The target is a putative Se/S carrier protein-like domain-containing protein from Eubacteriales, possibly just one domain of it. The site was mostly strands and loops, including the N-terminus, and the binder was a nanobody.

Target: MKIQEMYVIVFESTHYAIAAEKLLKQKNYQFDTIPTPREITANCGLSIMFNENLGHIKKDIEESNIKIKGIYEIKKTAKEKKVTEIN

Starting nanobody: QVQLQESGGGLVQAGGSLRLSCAASGSLSVFDVAGWYRQAPGKEREFVAAIIGGRITNYADSVKGRFTISRDNAKNTVYLQMNSLKPEDTAVYYCAVDNLFLEDSEYWGQGTQVTVSS

Numbering is sequential along each chain, with no antibody scheme applied. Structures and effects on binding were all computed rather than measured. Each mutant was built on the baseline, meaning the best design so far, and compared with it.

## Mutant 1: F101L

The predicted effect of F101L on affinity was strongly detrimental. In CDR3, F101 had packed against target P37, E39 and I74, with a backbone hydrogen bond to K81. The mutant gave no reliable pose. Leucine is also hydrophobic, so its shape may have fitted poorly in this version of the loop.

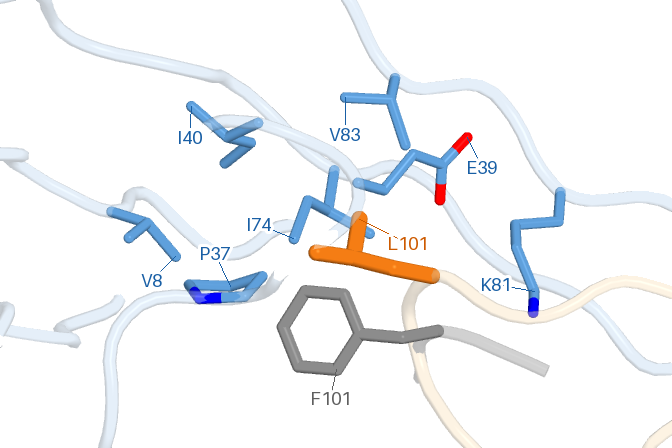
F101L near target P37, E39 and I74, with the old side chain gray, the new one orange and target residues blue. Here and below, any dashes link polar atoms that lie close in one sampled model; the text counts only contacts that most of the models share.

## Mutant 2: I56Y

The I56Y variant was modelled as a far worse binder than the baseline. I56, in CDR2, had rested on target M6, F31, M49, F50 and N51, and with tyrosine the complex could not be placed confidently. This largely nonpolar patch probably suited a compact hydrocarbon better than a bulky ring tipped with a hydroxyl.

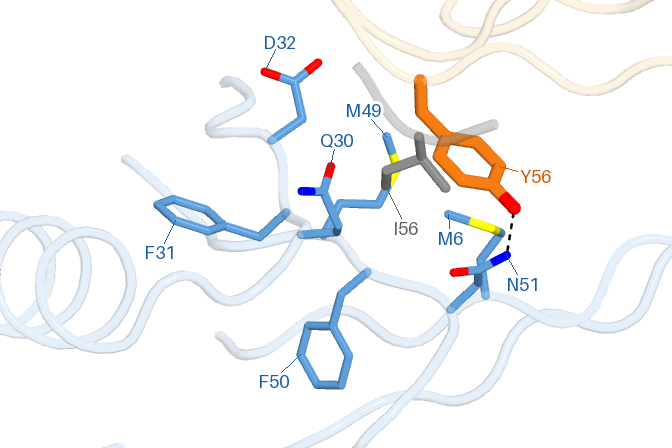
I56Y with target M6, F31, M49, F50 and N51.

## Mutant 3: L102K and E103D

After L102K and E103D in CDR3, predicted binding improved, and both were carried forward. K102 kept the backbone hydrogen bond to target K76. E103 had lacked any steady contact, whereas D103 packed on target E80 and hydrogen-bonded to the K81 backbone. Binder D104 also gained a backbone-to-backbone bond with target K79. The shorter acid may have let the loop lie closer, though neither substitution was tested alone.

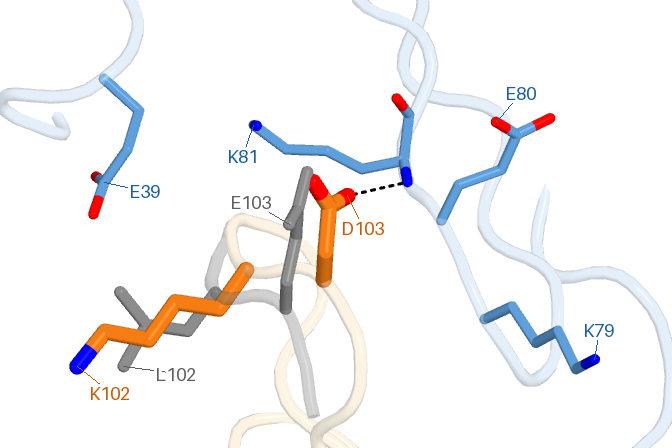
L102K and E103D beside target K79, E80 and K81.

## Mutant 4: I52T and I56T

With I52T and I56T, computed affinity fell far below the baseline. Both CDR2 isoleucines had touched target M6, and I56 also reached Q30, F31 and M49. No dependable pose remained. Threonine keeps the branching but is smaller and polar, so the pair likely weakened the hydrophobic packing.

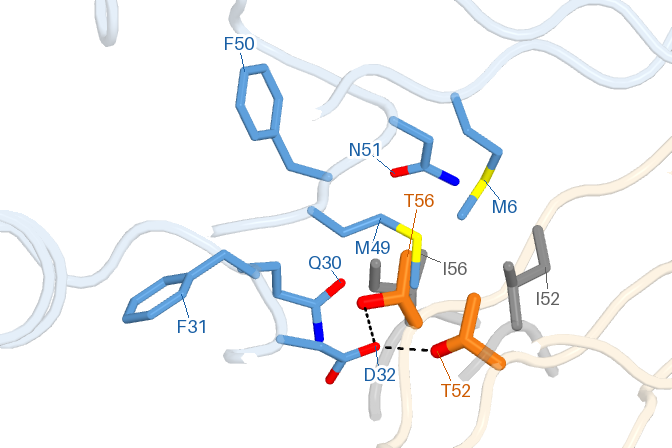
I52T and I56T with target M6, F31 and M49.

## Mutant 5: V33L and L100N

Take V33L with L100N: they were predicted to hurt binding badly. V33 in CDR1 had touched target Q4, while L100 in CDR3 lay against Q4, M6 and K76. The mutant had no trustworthy pose. Crowding by leucine or a polar amide beside the target's methionine could each be responsible.

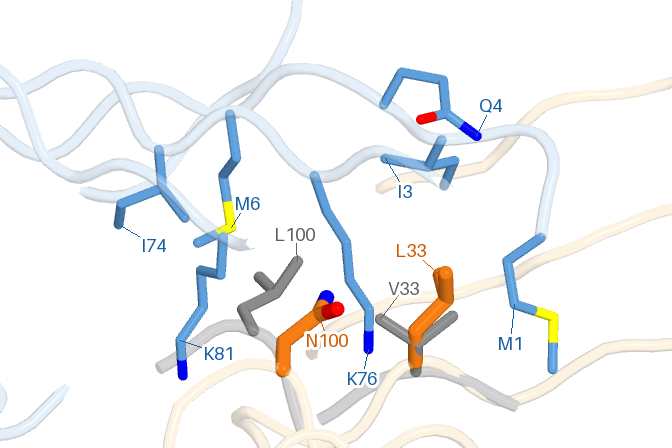
V33L and L100N near target Q4, M6 and K76.

## Mutant 6: I56T

For I56T alone, the expected effect on affinity was severely detrimental. Replacing the isoleucine that covered target M6, Q30, F31 and M49 again left no convincing pose. This was enough to reproduce the setback of mutant 4, leaving I52T's effect unknown. Together with I56Y, it suggested that both size and nonpolar character mattered here.

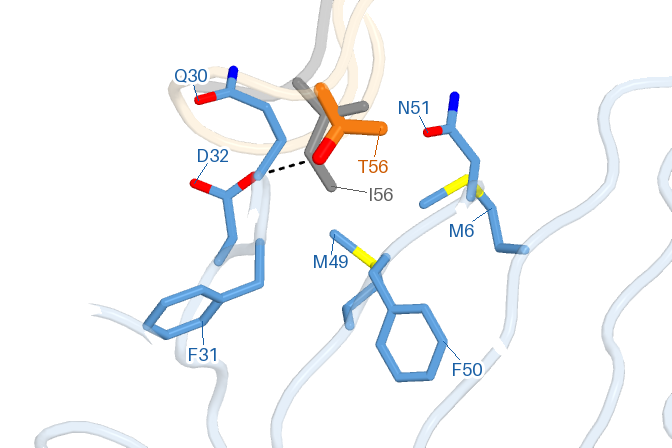
I56T among target M6, Q30, F31 and M49.

## Mutant 7: F31Y

The F31Y variant was predicted to bind far better than the baseline and replaced it. Binder F31, in CDR1, had made no lasting contact. Y31 packed on target I34, P35 and P37 and hydrogen-bonded to the P35 backbone, while binder V30 gained I34. The added hydroxyl probably anchored the ring against this proline-rich stretch, outweighing lost contacts such as binder I56 with target M6.

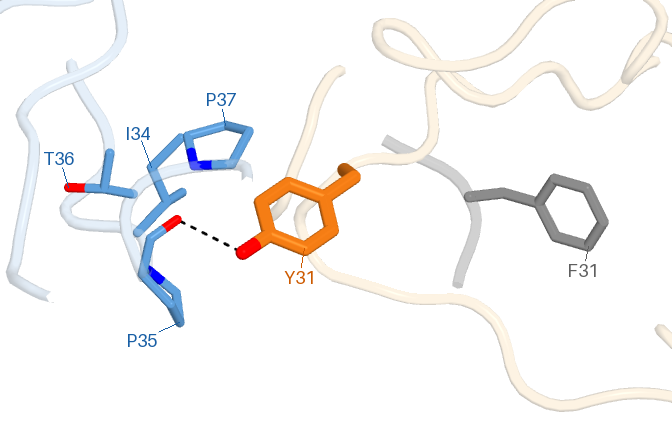
F31Y by target I34, P35 and P37, with the old binder laid onto the new pose.

## Mutant 8: G54Y and F101I

Following G54Y and F101I, modelled binding improved, and both joined the baseline. In CDR2, Y54 simply kept glycine's backbone hydrogen bond to target D32. I101 held target P37 and E39 but gave up the ring's contacts with V8, M49 and I74. Binder V30 gained target D32, while I56 lost D32, M49 and N51.

These contacts did not explain the gain, and neither substitution can be credited separately. Position 101 evidently did not need a ring here. The earlier leucine differed in both branching and surrounding sequence.

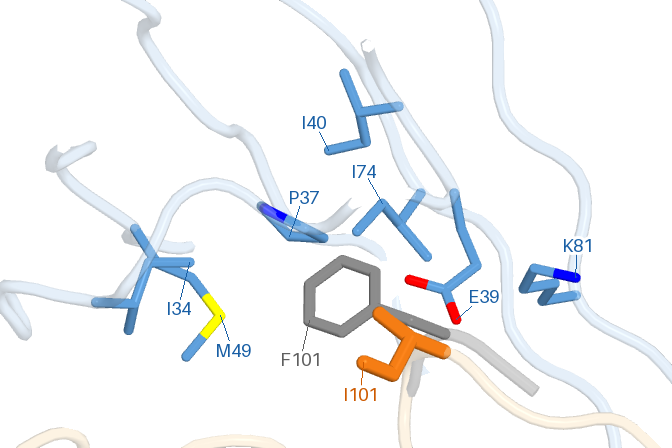
F101I with target P37, E39, M49 and I74.

## Mutant 9: V30L and R55K

V30L with R55K left predicted affinity greatly diminished. In CDR1, L30 kept target I34 but lost D32. In CDR2, K55 retained arginine's contacts with target D32, added a backbone bond to Q30 and no longer sat near the like-charged K25. However, binder Y37 lost its hydrogen bond to the target K2 backbone, and T57 lost one to Q30. Small displacements across the interface may have outweighed the local gains.

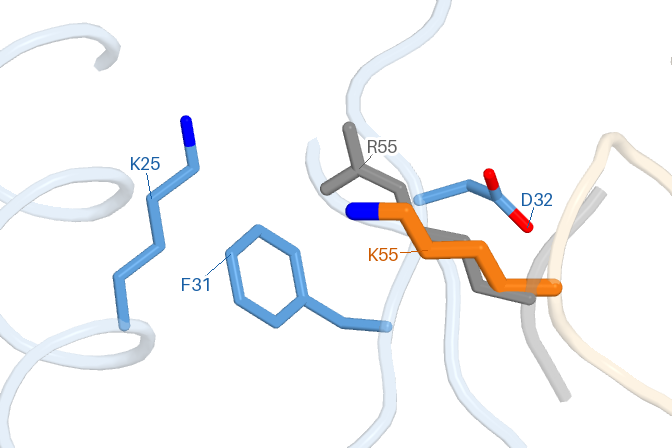
R55K near target K25, F31 and D32.

## Mutant 10: V97L and S105D

Next, V97L and S105D in CDR3: they were expected to hurt binding considerably. Position 97 only grazed target M1 with either side chain, and D105 lost serine's faint contact with K76 and A78. Binder D103 also let go of target E80 and K81. The substitutions may have acted indirectly by reshaping the loop.

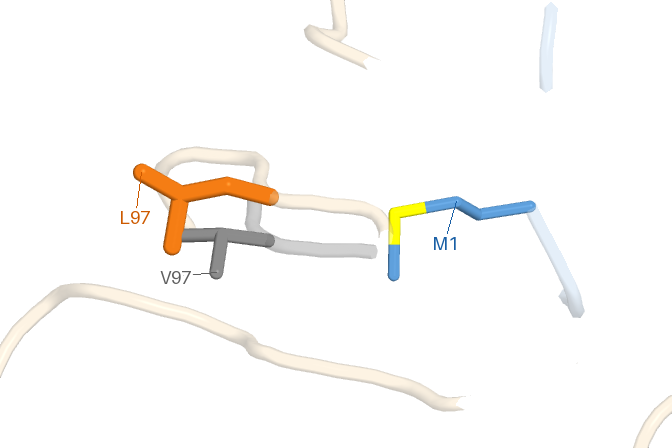
V97L beside target M1.

## Mutant 11: Y54M and S105G

The computed effect of Y54M and S105G on affinity was heavily detrimental. M54 kept the backbone bond to target D32, and G105 had no steady contact. Elsewhere, packing was lost between binder D98 and target K76, and between binder L100 and target Q4. Glycine may have loosened CDR3, but the small changes at the substituted positions did not account for so large a drop.

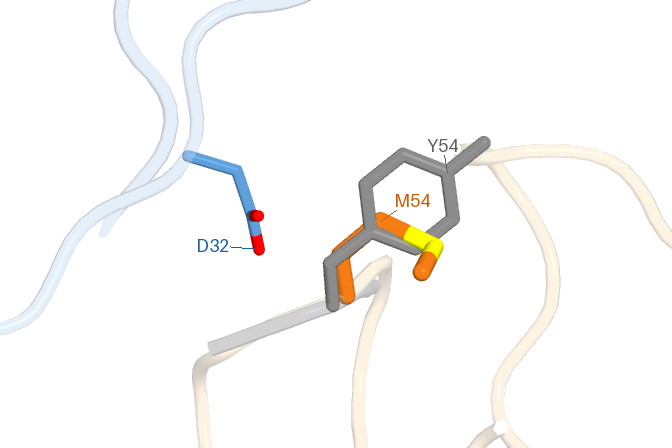
Y54M beside target D32.

## Mutant 12: Y31F and D104P

The variant with Y31F and D104P was a much worse binder than the baseline in the predictions. Binder F31 lost tyrosine's hold on target I34, P35 and P37, mirroring mutant 7. In CDR3, P104 lost both the packing and the backbone bond with target K79. Proline lacks an amide hydrogen and restricts the backbone, so each substitution plausibly removed an anchor.

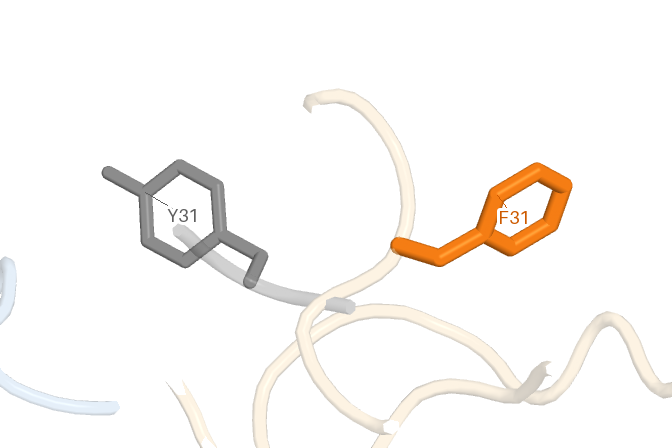
Y31F, with the old binder laid onto the new pose and no target residue close enough to draw.

## Mutant 13: Y31I and L100Q

After Y31I and L100Q, predicted binding deteriorated sharply, and the pose shifted. I31 touched target P37 and E39 but lost I34 and the hydrogen bond to P35. L100 had packed on target Q4, M6 and M49, whereas Q100 merely brushed I3, I74, K76 and K81. As with asparagine, a polar amide seemed a poor match for the methionines, although neither was tried alone.

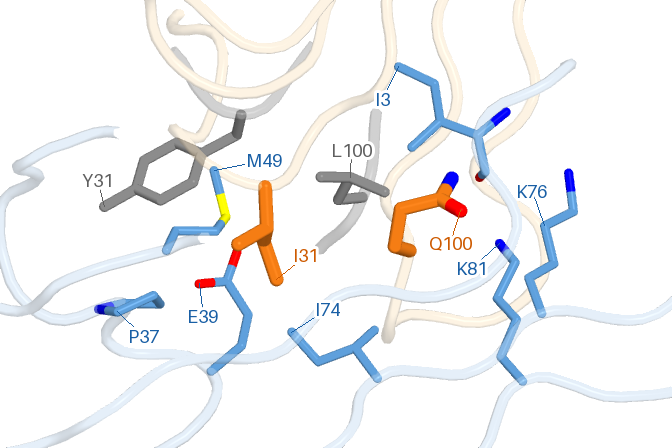
Y31I and L100Q with target P37, E39, M49 and K76.

## Mutant 14: Y31K and T57V

With Y31K and T57V, modelled affinity dropped far below the baseline. K31 made no stable contact, and neighbouring V30 came off target D32 and I34. In CDR2, V57 kept the backbone bond to target Q30 but, lacking a hydroxyl, lost the side-chain one. A new salt bridge from binder D98 to target K81 apparently could not compensate.

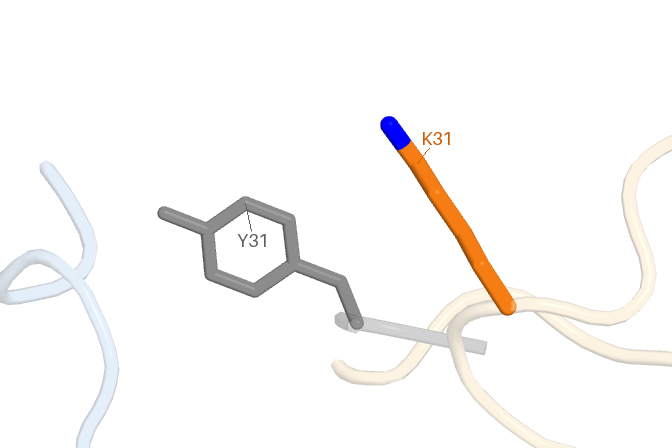
Y31K, with the old binder laid onto the new pose and no target residue near enough to show.

## Mutant 15: D98F

Consider D98F: it was predicted to hurt binding greatly. D98, in CDR3, had formed a salt bridge with target K76. F98 packed on target M1, Q4 and K76 but could not pair with the charge, and binder V33 and L100 lost M1 and Q4 respectively. The ring probably displaced useful neighbours as well as removing the salt bridge.

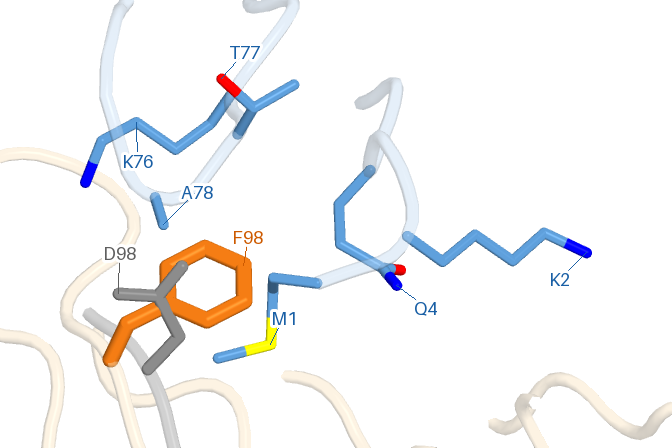
D98F with target M1, Q4 and K76.

## Mutant 16: V33Y and D98E

The expected effect of V33Y and D98E on affinity was strongly detrimental. E98 formed salt bridges with target K76 and K81, but the pose moved. Y33 lay on target K76 instead of valine's M1 and Q4, and binder V30 and Y31 both lost target I34. Larger side chains may have pushed CDR1 out of position, so keeping the charge was not enough.

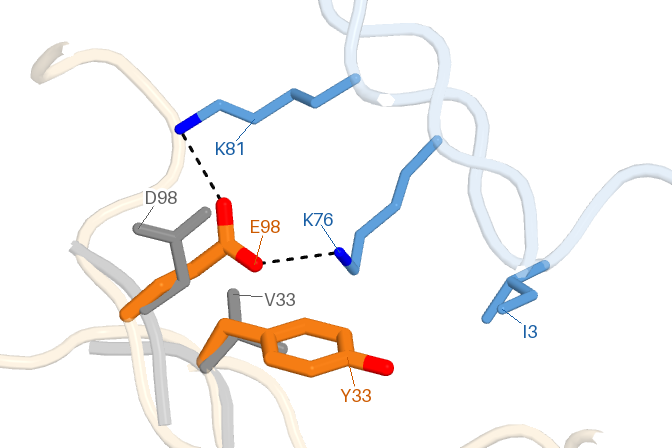
V33Y and D98E near target I3, K76 and K81, with the old binder laid onto the new pose.

## What this target wants

The best design was mutant 8, carrying F31Y, G54Y, F101I, L102K and E103D. It had a confidently modelled interface and was predicted to bind far better than the start.

Final nanobody: QVQLQESGGGLVQAGGSLRLSCAASGSLSVYDVAGWYRQAPGKEREFVAAIIGYRITNYADSVKGRFTISRDNAKNTVYLQMNSLKPEDTAVYYCAVDNLIKDDSEYWGQGTQVTVSS

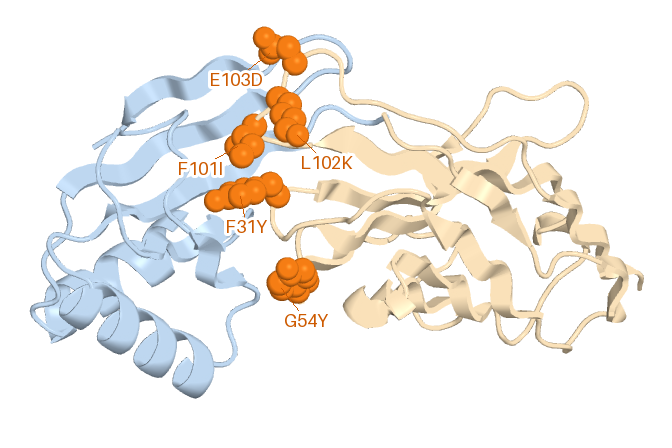
The final complex, target pale blue and binder pale orange, with side chains that differ from the start as orange spheres.

The predictions favored tyrosine at binder position 31, packing on target I34 and P37 and bonding to the P35 backbone. They favored aliphatic side chains at 56, against target F31 and F50, and at 100, against M6 and M49, with I101 resting on P37 and E39. Compact valines at 30 and 33 also seemed preferable, though they were only changed in pairs.

On the polar side, the models favored aspartate at 98 for target K76, D103 and D104 along target K79 to K81, and T57 for target Q30. Binder Y37, A96, E106 and W108 surrounded target M1 but were never varied.

The predictions argued against threonine or tyrosine at 56, replacing Y31, and phenylalanine at 98, and more tentatively against amides at 100 and proline at 104. Added contacts were a poor guide when existing anchors were lost to make them.